# Fitting a minibinder to a HEAT repeat protein

How does a small helical binder cover a patch of oily side chains while satisfying the charged and polar groups around it? That is the problem posed by this largely helical site on a HEAT repeat domain-containing protein from Oscillatoriales. All structures and outcomes here are model predictions; none was measured.

Target sequence: MDKVDYYRETNIKDQGTYIENQYNAAEQKTLAEAANEIQQLLEQLSQTYPTDTITGQMTVATEVIKEVENNLPLADRILSALRAGGTNALKQTLNHPAATFVLSALEDWQKSKEQK

Starting binder, 70 residues: LSLTLAKIMLRINRKAIKKIDEAIKKAKDKDSKAALKSERKDMKDFEKDLKVKEKEAEKEEKAKAKAAHH

Initially, the binder's first helix lays Leu5, Ile8, Met9 and Ile12 across a target surface that includes Met58, Ile65, Phe101, Ala105 and Trp109, while its Arg11 forms a salt bridge with Asp108. Its second helix brings Glu39, Met43 and Phe46 against the target's Ile54, Met58 and Thr59.

Binder positions discussed here are all below 50, and target positions above. Each variant is made from, and compared with, the incumbent, the best design so far.

## 1. What does I8V + M9R do?

The predicted effect is negative. In the first helix, Val8 keeps target Ala105 and Trp109, trading Asp108 for Ile65. Arg9 retains Thr62 but loses methionine's contacts with Met58 and Ala61, and the binder repositions. A charge may suit this nonpolar patch poorly, though either mutation could be responsible.

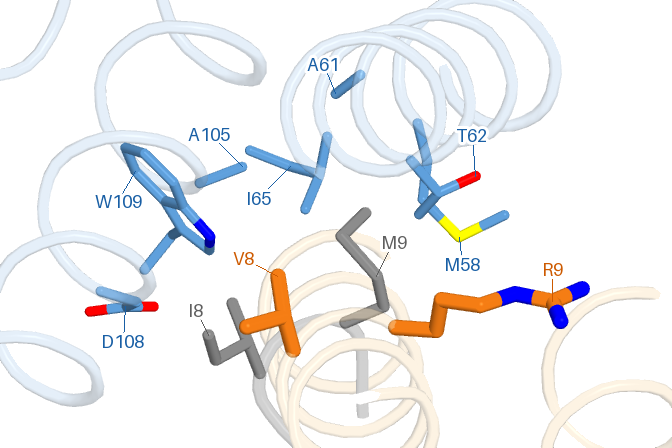
I8V + M9R near target Met58, Thr62, Ala105 and Trp109, with old side chains gray, new ones orange and target residues blue. Each close-up shows one of several predicted models, with close polar atoms joined by dashes; the text goes by what most predictions agree on, which may be fewer bonds.

## 2. How does I12F + I20L fare?

It has a strongly negative predicted effect. Binder Ile12 sits among target Met58, Phe101, Ser104 and Ala105, and Ile20 meets Ile54, but the variant cannot be placed reliably. The ring may crowd position 12, although the mutations are not separated.

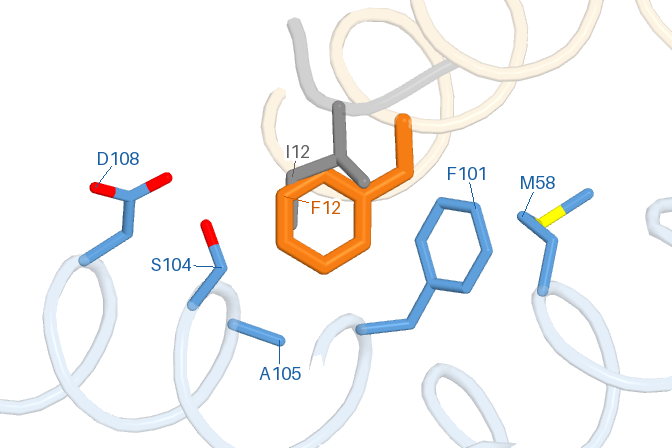
I12F with target Met58, Phe101, Ser104 and Ala105.

## 3. What happens with I12W?

The predicted effect is again strongly negative, with no dependable binding arrangement. This mutation stands alone, suggesting that the space between target Met58 and Ala105 cannot accommodate a bulky, rigid ring.

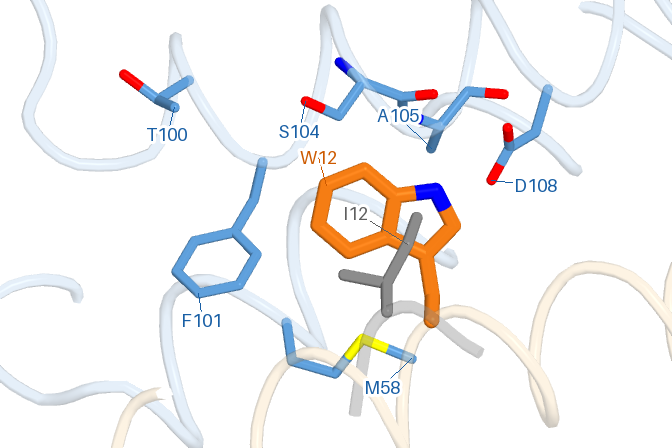
I12W with target Met58, Phe101, Ser104 and Ala105.

## 4. What does F46L change?

The predicted effect is neutral, so the incumbent stays. Phe46, in the second helix, rests against target Met58 and Thr59, whereas leucine only grazes Met58. The ring appears dispensable, though new contacts elsewhere, such as binder Asn13 with Met58, may compensate.

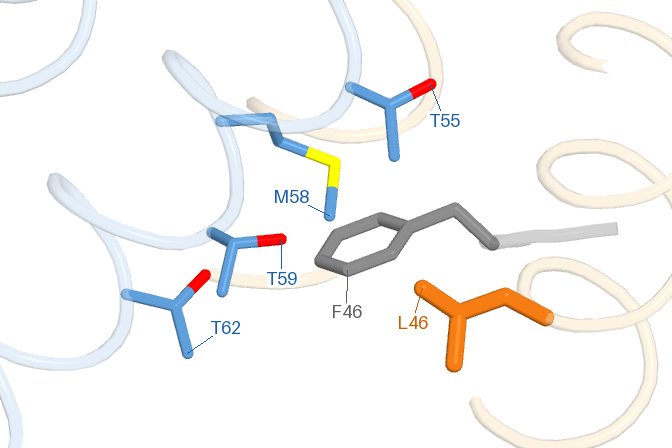
F46L with target Thr55, Met58, Thr59 and Thr62.

## 5. What comes of L1Y + I8Y?

A large negative effect is predicted, and the model finds no convincing placement. Leu1, at the binder's tip, originally meets target Lys66, while Ile8 lies against Ala105, Asp108 and Trp109. Tyrosine may be too large at position 8, but its share is unknown.

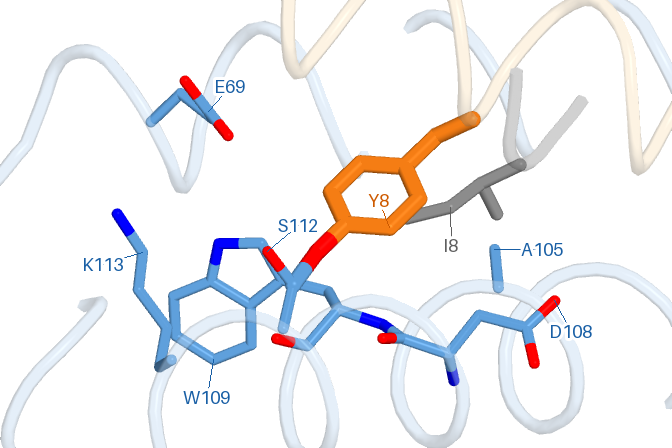
I8Y with target Ala105, Asp108, Trp109 and Ser112.

## 6. How does L5K + D42E compare?

Its predicted effect is negative. Binder Leu5 covers target Ile65, Lys66 and Glu69; lysine keeps only Glu69. Position 42 just brushes Thr55 with either acid. The binder moves and loses the salt bridge from its Arg11. Lost hydrophobic cover is a plausible cause, though unproven in a double mutant.

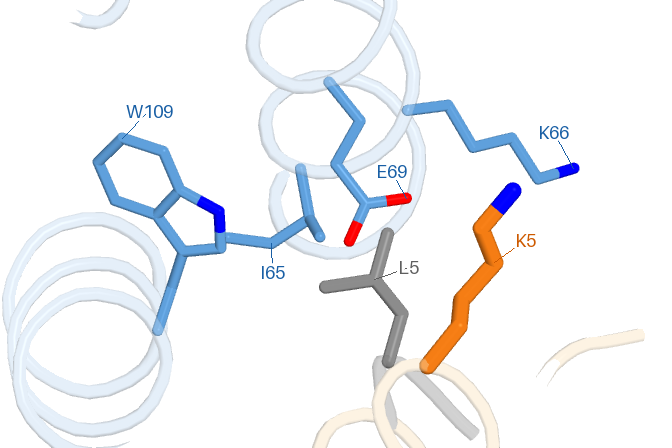
L5K with target Ile65, Lys66, Glu69 and Trp109.

## 7. What does E39L do?

The effect is predicted to be negative. Leucine touches target Ile54 just as glutamate does, while binder Phe46 loses Thr59 and Leu5 gains Thr62. These contacts offer no clear explanation.

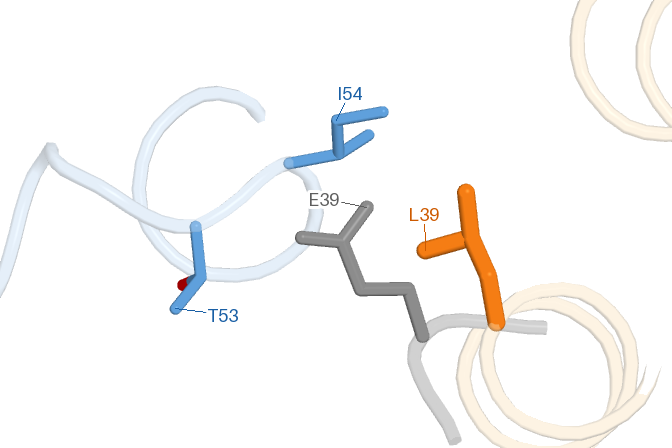
E39L with target Thr53 and Ile54.

## 8. What follows from T4Q?

The predicted effect is negative. Binder Thr4 hardly reaches target Ser112, while the longer glutamine lies against it and forms a hydrogen bond. Elsewhere, binder Ile12 loses Ser104 and Met43 loses Ile54. A new hydrogen bond at the edge may not repay lost packing.

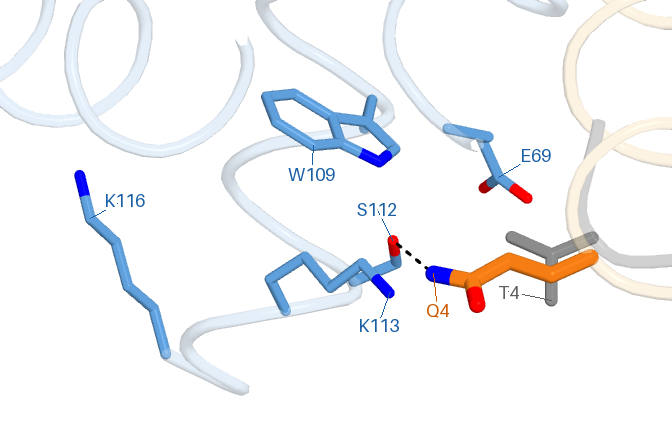
T4Q with target Glu69, Trp109 and Ser112.

## 9. How does N13Q + F46H fare?

Here the predicted effect is positive, and the variant becomes the incumbent. Gln13, in the first helix, settles against target Met58, which asparagine only skims. His46 gives up phenylalanine's steady contacts. The binder reseats, bringing its Ile8 to Ile65 and Met9 to Lys66. Glutamine's extra reach may help, but neither mutation can claim the credit alone.

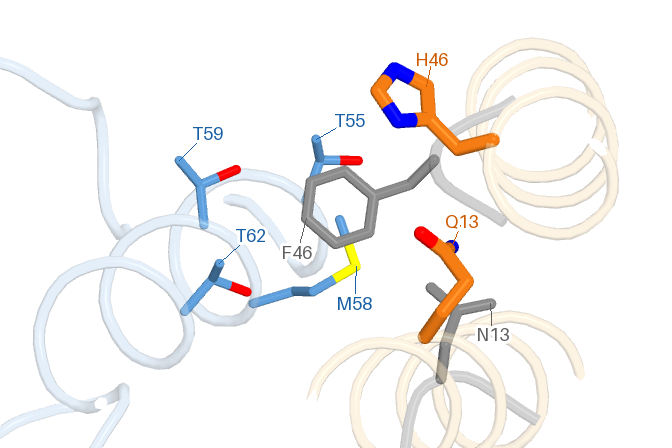
N13Q + F46H with target Thr55, Met58, Thr59 and Thr62.

## 10. What about L5F + E39D?

The predicted effect is sharply negative. Binder Phe5 keeps target Ile65 and Lys66 and adds Glu69. In the incumbent, Glu39 hydrogen-bonds to the backbone of target Ile54 and Thr55 and to Thr55's side chain; aspartate makes only glancing contact with Thr55. The shorter acid probably cannot reach, though Phe5 may also contribute.

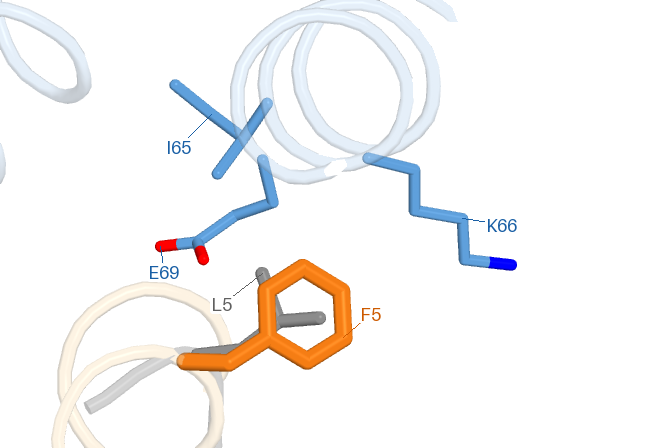
L5F with target Ile65, Lys66 and Glu69.

## 11. What does E39A do?

It has a large negative predicted effect, leaving the binder's position uncertain. Alanine cannot make glutamate's side-chain hydrogen bonds. Target Ile54 and Thr55 begin a helix, where exposed backbone NH groups typically welcome a carboxylate, so Glu39 may act as an anchor.

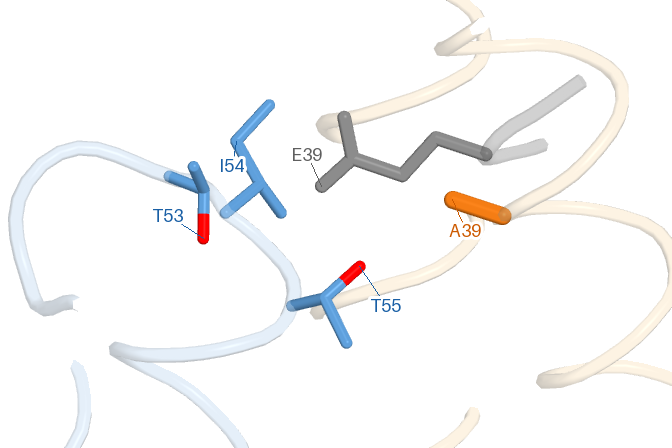
E39A with target Thr53, Ile54 and Thr55.

## 12. What happens with K19D?

The predicted effect is positive, and K19D is carried forward. Lys19, in the first helix, leans on target Ile54 and Phe101; aspartate makes no lasting contact. The binder shifts, restoring contacts near its tip: Leu1 meets Lys66, Ser2 hydrogen-bonds to Glu69, and Leu5 reaches Glu69. The benefit may come from this repositioning.

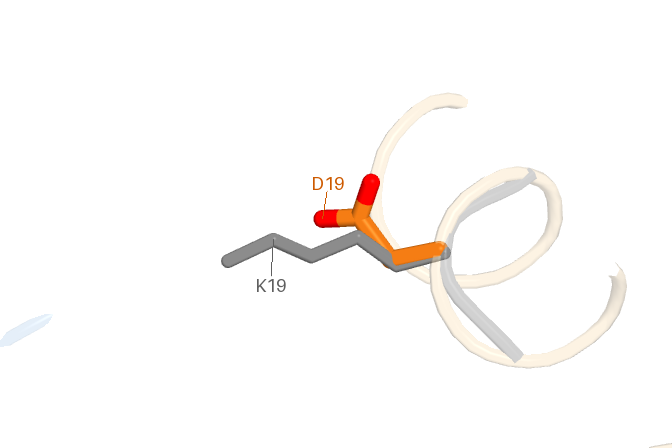
K19D, with the old binder laid onto the new pose and no target residue near enough to draw.

## 13. How does I12V compare?

Its predicted effect is strongly negative. Valine touches the same target residues as isoleucine: Met58, Phe101, Ser104 and Ala105. Contacts alone do not explain the drop, but with one carbon fewer, valine may underfill the space.

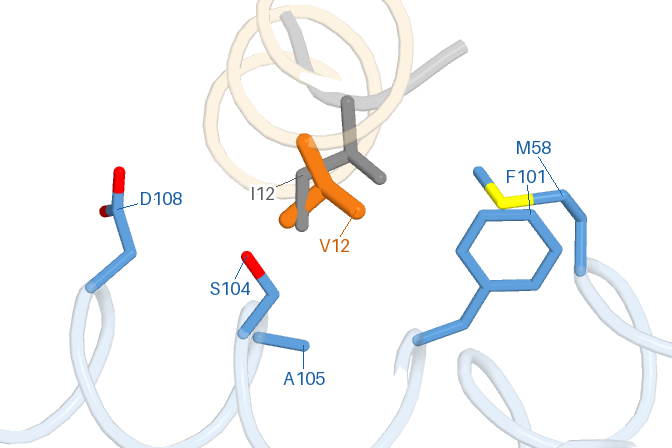
I12V with target Met58, Phe101, Ser104 and Ala105.

## 14. What does E39L do in this incumbent?

This time the predicted effect is strongly negative, with no reliable placement. Binder Glu39 now hydrogen-bonds to target Ile54's backbone, which leucine's side chain cannot do. That bond is not seen in the starting design, perhaps explaining why the same mutation costs less there.

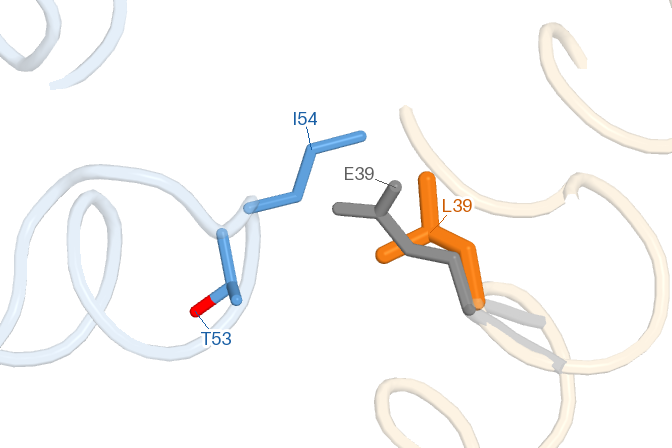
E39L laid onto the earlier design's pose, with target Thr53 and Ile54.

## 15. What comes of I12L?

A positive effect is predicted, making this the incumbent. Leucine keeps target Met58, Ser104 and Ala105 but releases Phe101, and binder Gln13 leaves Met58. Contacts thin out, so they do not account for the gain. Leucine preserves isoleucine's volume while branching farther from the backbone, which may suit both the site and the binder's helix.

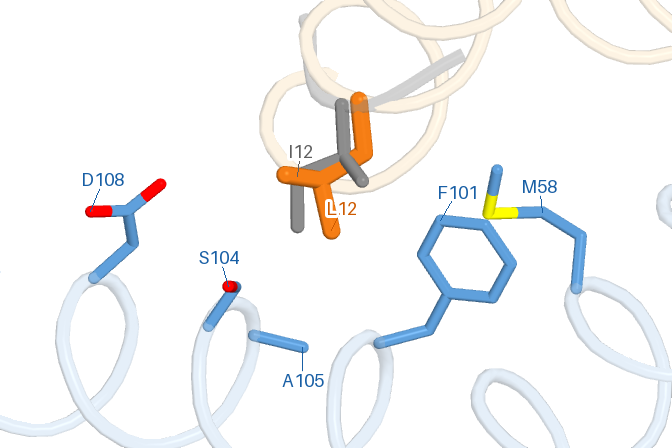
I12L with target Met58, Phe101, Ser104 and Ala105.

## 16. How does D29S + L36K fare?

The predicted effect is negative, and the incumbent stands. Neither position 29, in a binder loop, nor position 36, in the second helix, steadily touches the target before or after. Yet the binder's tip loses its contacts with target Lys66 and Glu69, suggesting an indirect effect through the binder's own structure.

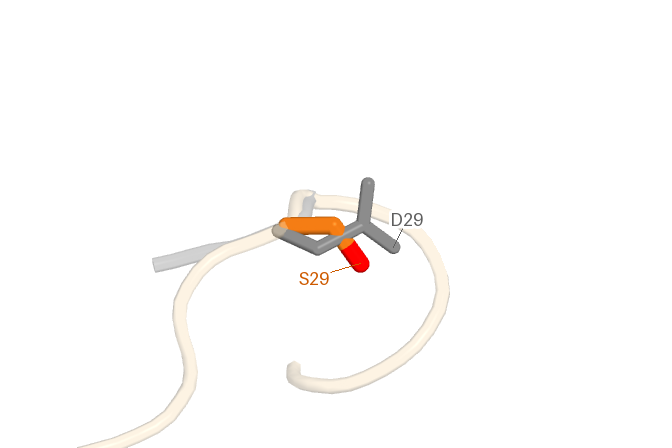
D29S, with the old binder laid onto the new pose and no target residue near enough to draw.

## What this target wants

The best design is variant 15, carrying I12L + N13Q + K19D + F46H. It is predicted to be far better than the start, with a confidently modelled interface in which binder His46 now meets target Thr55 and Met58.

Final sequence: LSLTLAKIMLRLQRKAIKDIDEAIKKAKDKDSKAALKSERKDMKDHEKDLKVKEKEAEKEEKAKAKAAHH

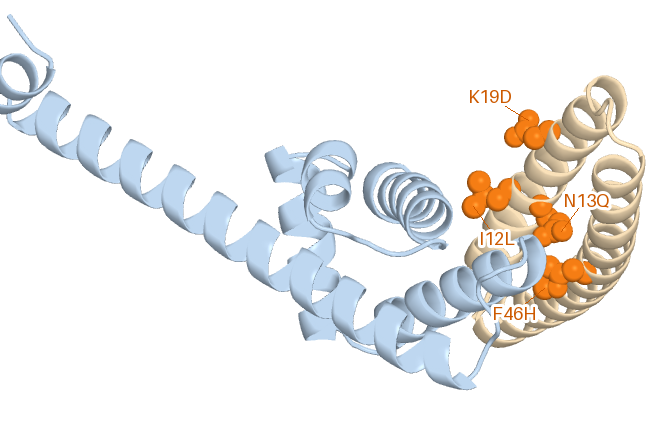
The final complex, with the target pale blue, the binder pale orange and side chains that differ from the start as orange spheres.

The predictions favor a stripe of medium-sized nonpolar side chains on the binder's first helix: Leu5 against target Ile65, Ile8 against Ala105 and Trp109, Met9 against Met58 and Ala61, and Leu12 between Met58 and Ala105. Position 12 is especially selective: leucine does best and isoleucine next, while valine and tryptophan fare poorly. Evidence for positions 5, 8 and 9 comes only from paired mutations.

Polar contacts flank the stripe. The predictions favor keeping binder Glu39, whose length and carboxylate appear suited to the target backbone at Ile54. Binder Ser2 with target Glu69, and Arg11 with Asp108, complete the modelled rim, though neither is tested directly. Position 46 is more permissive, and position 19 does better with a short acid than with lysine.

The predictions argue against introducing aromatic rings or charges into the stripe, shortening Glu39 or making it nonpolar, and assuming that an added contact means a better design.